Biochemist: What are the two sequences?

Structural biologist: The target is the bacterial UPF0102 protein ENG68_01405: MRNILLGRYGEDKAEEFLKKNGYKIIERNFKTKFGEIDIIAKNKRQIVFIEVKTRSSIKFGYPEESVDNKKFNRIKRCAEIYLLKTGKEKVPVRFEILSILKSRDKISFKILPAE

The starting design is a 65-residue minibinder: MTESERQIERVEREVQRRVREAVDSGDARAADRLLDILFLTKAMKKAMPPESFGAAAEIVRRLLQ

This is the structural model for those sequences.
Amino acid sequence: MRNILLGRYGEDKAEEFLKKNGYKIIERNFKTKFGEIDIIAKNKRQIVFIEVKTRSSIKFGYPEESVDNKKFNRIKRCAEIYLLKTGKEKVPVRFEILSILKSRDKISFKILPAE
Amino acid sequence: MTESERQIERVEREVQRRVREAVDSGDARAADRLLDILFLTKAMKKAMPPESFGAAAEIVRRLLQ
């Protein structure tokens, strides 16, 4: 089971990777009463809502590459609130998962659509 | 833009306005219900031909009552 410290490490590494790949970070850990969005960024003229998933490689597997429907519905609600509060409801958006596989000596990254 | 398209856009903006108000006032139950209505509105716009948007708009108006 992943602990909170591993999640924070993953979010810091996610920011590094995203900036290197042309994402501009707008906000981190945006919270509402409906949930939380790990990273809000801009890329390719879109607002990108990003869920960060981090796993160690001790189990020799890839990080989970999807978000269950209940969690994704809460992310969509949270994203809509962000767009309405910032006046960006007409800006194109997308949802992504940043999967981070951490091993003893390596960190690997994969960006996937969340839908 | 057709009249039916204008109708559905107008009601969508009204739902959005009410979501902002509910969130700003801390009324989570109202915000939750209004977000359901907003996502239904968006789903109808994707699923229905534009000539049916007048009927879709009326459905949304009834839900807002």

Biochemist: Where do they meet?

Structural biologist: The binder's second helix lies against target F34, in a loop, and target K76, R77 and E80, in a helix. Its first helix reaches target I81, L84 and E89. All structures and binding effects here come from computation rather than measurement.

Biochemist: Take the binder replacements A28D, R29E and D32L, in the second helix.

Structural biologist: Predicted binding is essentially unchanged, so the starting design remains the template. D28 gains a salt bridge to target K33, while L32 gives up aspartate's salt bridge to target R77 and rests against R77 and F34. Position 29 makes no lasting contact either way. Gains and losses may cancel.

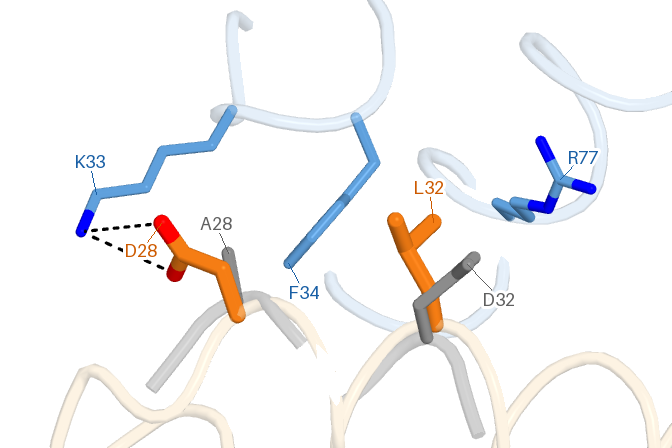
D32L and A28D beside target K33, F34 and R77, with old side chains gray, new ones orange and target residues blue. Throughout, dashed lines are the polar contacts of just the one model drawn; a bond that most other predictions lack is treated as absent in the text.

Biochemist: What about Q16M, A28D and L35D?

Structural biologist: They are predicted to weaken binding sharply, leaving no reliable placement for the binder. In the template, Q16 touches target L84, and L35 nestles among target F34, R77 and E80. Aspartate at 35 would put a negative charge near E80, a plausible cause, though three residues change together.

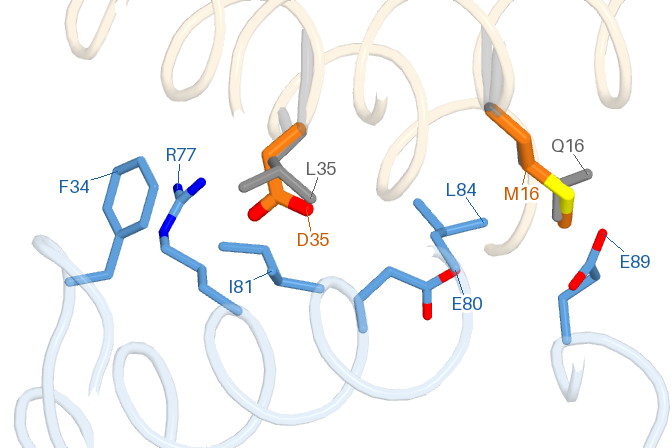
L35D and Q16M overlaid on the template's pose, near target F34, R77, E80 and L84.

Biochemist: And L35F alone?

Structural biologist: Binding is predicted to stay about level, and the template stands. The ring keeps leucine's partners and also reaches target I81, and binder Q16 gains a hydrogen bond to target E80. However, binder R20 loses its salt bridge to target E89, and binder D32 loses touch with F34, perhaps offsetting those gains.

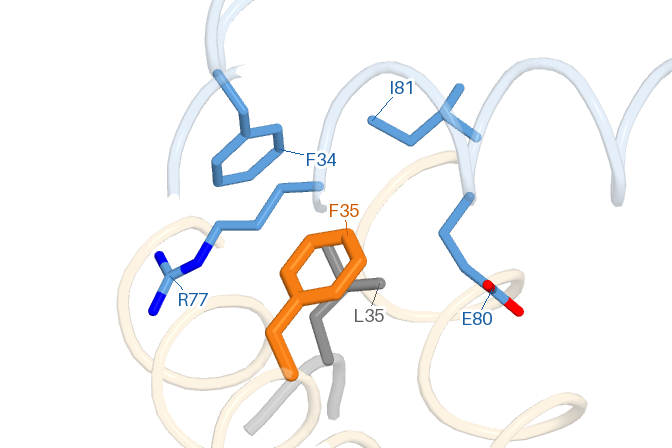
L35F among target F34, R77, E80 and I81.

Biochemist: How do A28F, L38K and F39R fare?

Structural biologist: The prediction is much weaker binding, with no dependable complex. Binder L38 normally lies against target E80, and F39 against target K76 and R77. Arginine at 39 would face two positive residues, so repulsion may contribute.

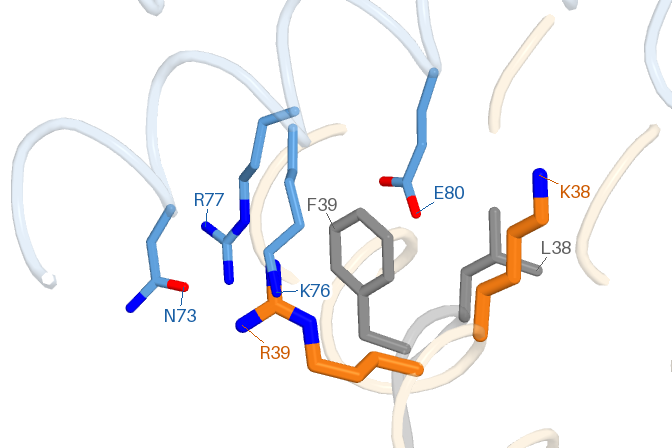
F39R and L38K near target N73, K76, R77 and E80.

Biochemist: What does A28D do by itself?

Structural biologist: It is predicted to strengthen binding, and this variant becomes the template. Alanine only grazes target K33 and F34, whereas aspartate sits against K33 and forms a salt bridge with it. That pairing apparently outweighs losing binder G26's backbone hydrogen bond to K33 and binder R20's bridge to target E89.

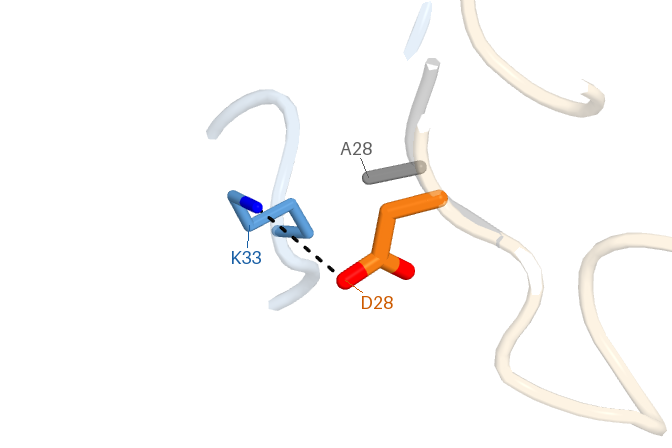
A28D beside target K33.

Biochemist: On that template, what about V23S, L35E and L38Y?

Structural biologist: Binding is predicted to weaken greatly, and the binder's position becomes uncertain. Serine offers less nonpolar surface than V23 does to target I81, glutamate puts charge into L35's niche, and tyrosine adds bulk beside target E80. Any of these could matter.

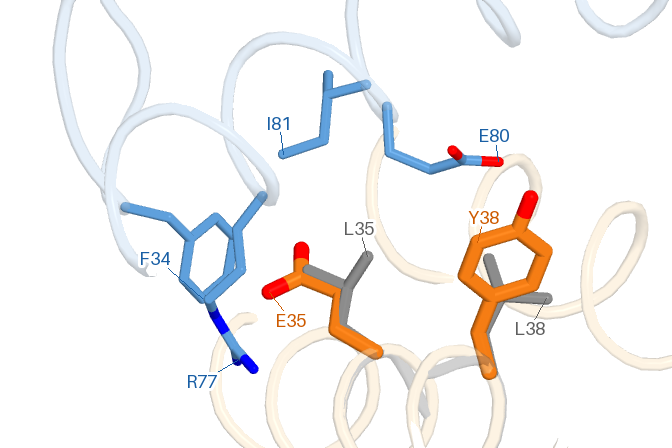
L35E and L38Y overlaid on the template's pose, near target F34, R77, E80 and I81.

Biochemist: And Q16M, D32E and P49S?

Structural biologist: These are predicted to weaken binding severely, with no trustworthy arrangement. Glutamate keeps the charge that D32 pairs with target R77, but is longer. Q16 borders target L84, and P49 sits in a binder loop without lasting target contact. Those contacts don't explain so large a loss.

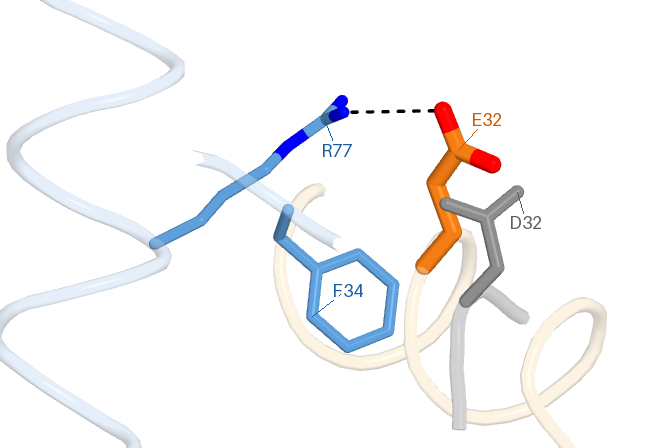
D32E beside target F34 and R77.

Biochemist: What happens with R20P, L35P and F39M?

Structural biologist: Predicted binding weakens drastically, and no clear complex emerges. Proline lacks the backbone amide hydrogen that a helix needs, and here one enters each interface helix. Distortion seems likely, on top of altering L35 and F39, which both touch target R77 and E80.

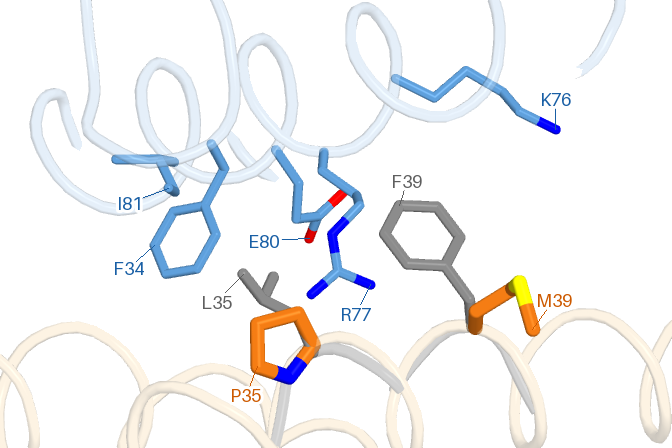
F39M and L35P overlaid on the template's pose, near target F34, K76, R77, E80 and I81.

Biochemist: How about A31Y, L38E and F39L?

Structural biologist: This variant is predicted to bind far more weakly and cannot be placed with confidence. Tyrosine may crowd target F34 where the small A31 fits, E38 would face the like-charged target E80, and L39 loses the ring lying along target K76 and R77. Their effects can't be separated.

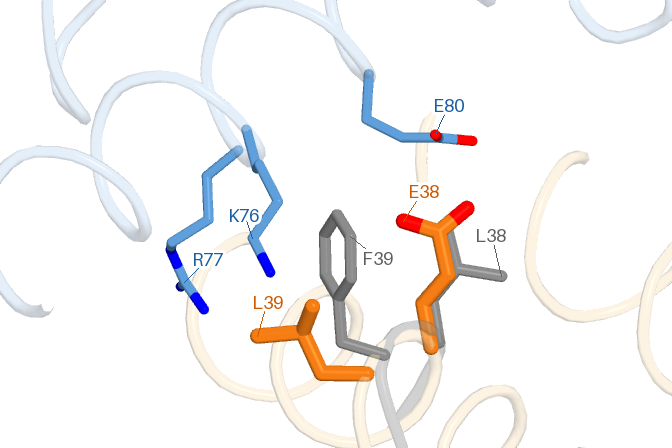
F39L and L38E overlaid on the template's pose, near target K76, R77 and E80.

Biochemist: What about D32L, L35F and K42R?

Structural biologist: Together they are predicted to strengthen binding, and all three enter the template. L32 trades its predecessor's polar bonds to target R77 for nonpolar contact with R77 and F34. F35 extends to target I81, and R42 keeps lysine's salt bridge to target E80. Binder D28 now touches F34, while Q16 leaves target L84 and hydrogen-bonds to E80.

Arginine's stem is hydrocarbon, so L32 and F35 may build one nonpolar patch over R77 and F34. Since L35F alone was neutral on the starting design, I wouldn't credit any single replacement.

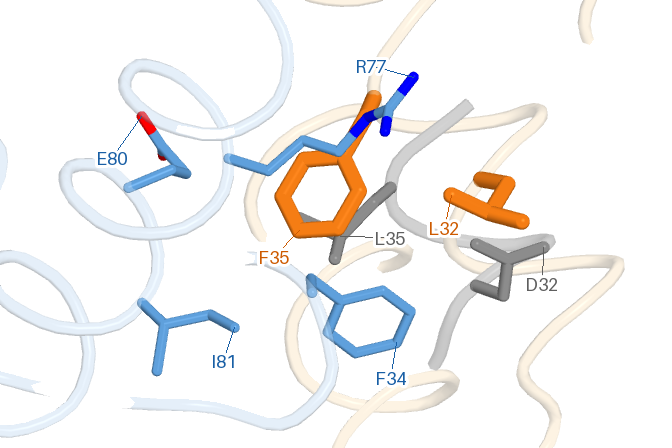
L35F and D32L against target F34, R77, E80 and I81.

Biochemist: And F35W?

Structural biologist: A large weakening of binding is predicted, with no settled position for the binder. F35 fits among target F34, R77, E80 and I81, and tryptophan's double ring is probably too big for that space.

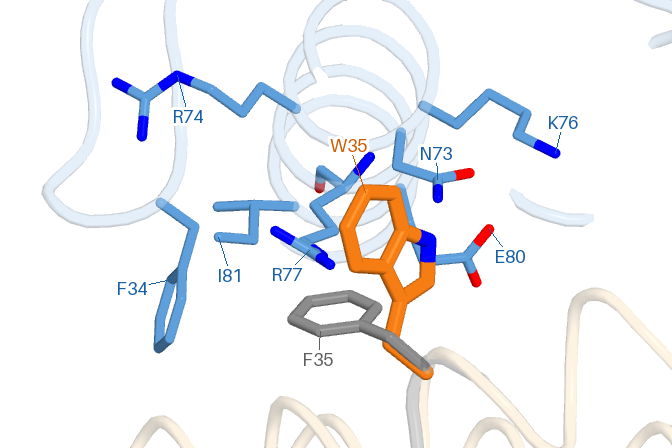
F35W overlaid on the template's pose, surrounded by target residues including F34, R77, E80 and I81.

Biochemist: What does L38K do alone?

Structural biologist: It is predicted to weaken binding, so leucine stays. Lysine keeps the contact with target E80 and adds a salt bridge, and binder F39 now touches E80 too, but binder Q16 loses its hydrogen bond there. With binder R42 already pairing with E80 in the template, a second positive charge may simply compete. An extra salt bridge needn't be a gain.

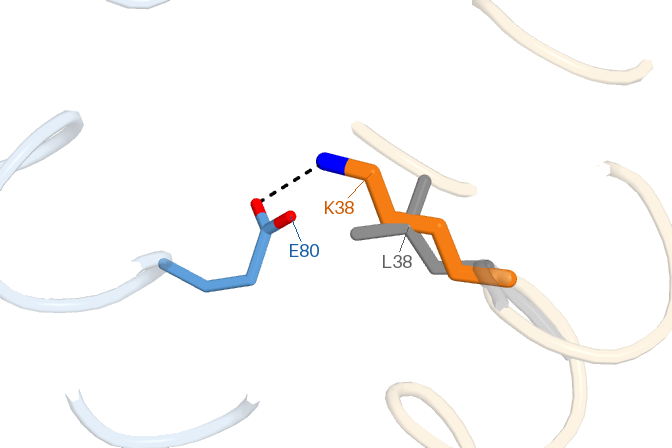
L38K beside target E80.

Biochemist: And F35Q?

Structural biologist: Glutamine is predicted to weaken binding markedly, leaving the complex ill defined. It replaces the ring touching target F34 and I81 with a polar amide, which probably costs more to shield from water than it recovers. Both accepted residues here, leucine and phenylalanine, are nonpolar.

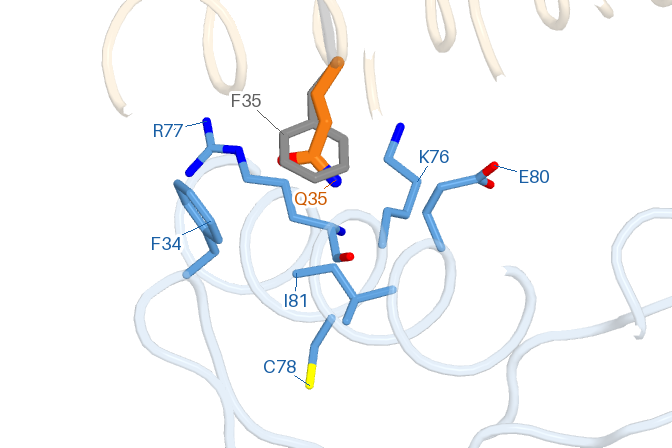
F35Q overlaid on the template's pose, near target residues including F34, R77, E80 and I81.

Biochemist: What about L32I, F35A and F39T?

Structural biologist: Predicted binding is far weaker, without a credible placement. All three template residues touch target R77. Alanine and threonine remove both rings, and isoleucine branches closer to the backbone than leucine, so the surface covering R77 is probably hollowed out.

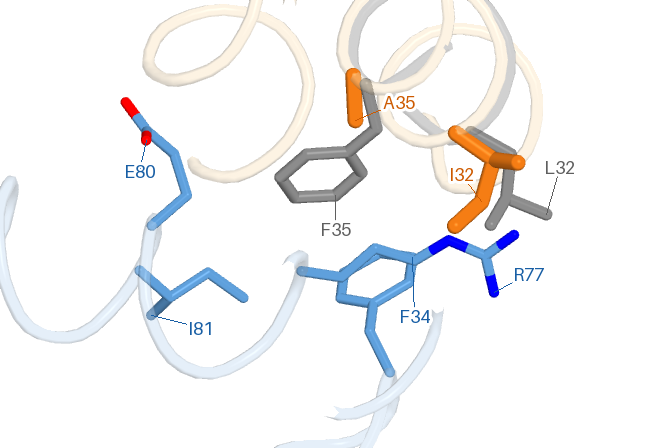
L32I and F35A overlaid on the template's pose, near target F34, R77, E80 and I81.

Biochemist: How do D28A, F35V and F39Y fare?

Structural biologist: They are predicted to weaken binding substantially, and the binder's position is again doubtful. Alanine cannot form the salt bridge to target K33, valine has less reach than F35, and tyrosine adds a hydroxyl near target K76 and R77. Undoing A28D plausibly contributes, but the shares are unknown.

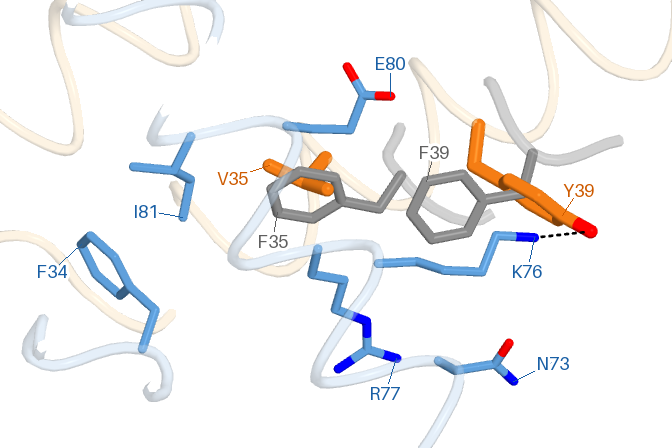
F35V and F39Y near target F34, K76, R77, E80 and I81.

Biochemist: And R42L?

Structural biologist: That single replacement is predicted to weaken binding sharply, with no reliable complex. Leucine cannot make the salt bridge to target E80 that both lysine and arginine form, which suggests that positive charge here is an anchor.

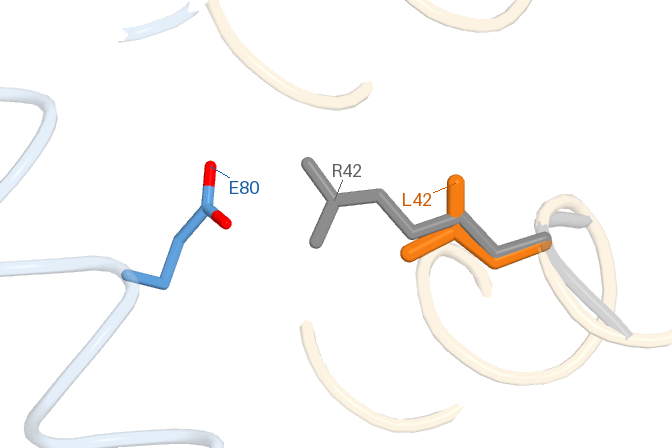
R42L overlaid on the template's pose, beside target E80.

Biochemist: What about E9D, V19I and L34A?

Structural biologist: This combination is predicted to strengthen binding and becomes the template. In the first helix, V19 only brushes target L84, whereas the larger I19 rests against it, and binder Q16 regains contact with L84. Binder positions 9 and 34 have no lasting target contact before or after. Better filling around L84 is the likeliest explanation, though indirect effects from the other two remain possible.

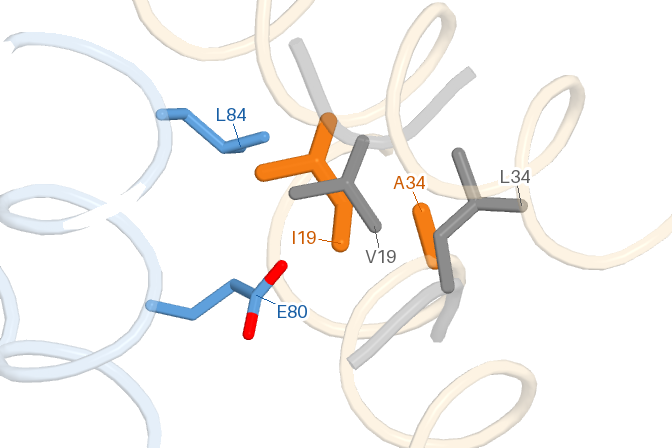
V19I and L34A, with target E80 and L84.

Biochemist: And L32Q, F39M and R42H?

Structural biologist: Binding is predicted to weaken greatly, with no convincing arrangement. Glutamine brings polarity against target F34, methionine removes the ring along target K76 and R77, and histidine, short and mostly neutral, is probably a poor partner for target E80.

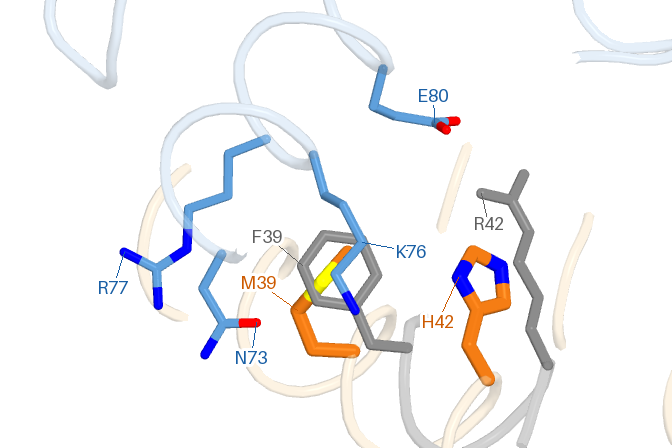
F39M and R42H near target N73, K76, R77 and E80.

Biochemist: Which design comes out best overall?

Structural biologist: The one carrying E9D, V19I, A28D, D32L, L34A, L35F and K42R. It is predicted to bind far more strongly than the start, with a confidently modelled interface. Its sequence is: MTESERQIDRVEREVQRRIREAVDSGDDRAALRAFDILFLTRAMKKAMPPESFGAAAEIVRRLLQ

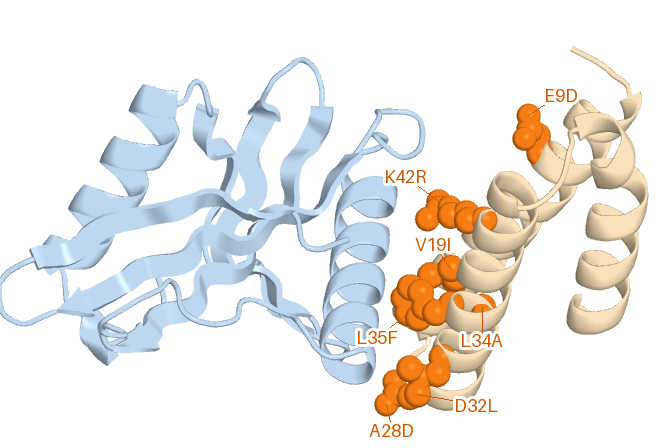
The final complex, with the target pale blue, the binder pale orange and side chains that differ from the start as orange spheres.

Biochemist: So what does this target want from a binder?

Structural biologist: The predictions favor a nonpolar center flanked by matched charges. Binder F35 sits among target F34, R77, E80 and I81, supported by A31 and L32 at F34, L38 at E80, and F39 along K76 and R77. On one side, an aspartate at 28 pairs with target K33; on the other, a long positive side chain at 42 pairs with target E80. From the first helix, I19 and V23 meet target L84 and I81, while Q16 hydrogen-bonds to E80.

They argue against polar or oversized residues at 35, lysine at 38 and losing the charge at 42. Prolines in the helices, small residues at 35 and replacements of F39 also look unfavorable, though that evidence comes only from variants with several changes.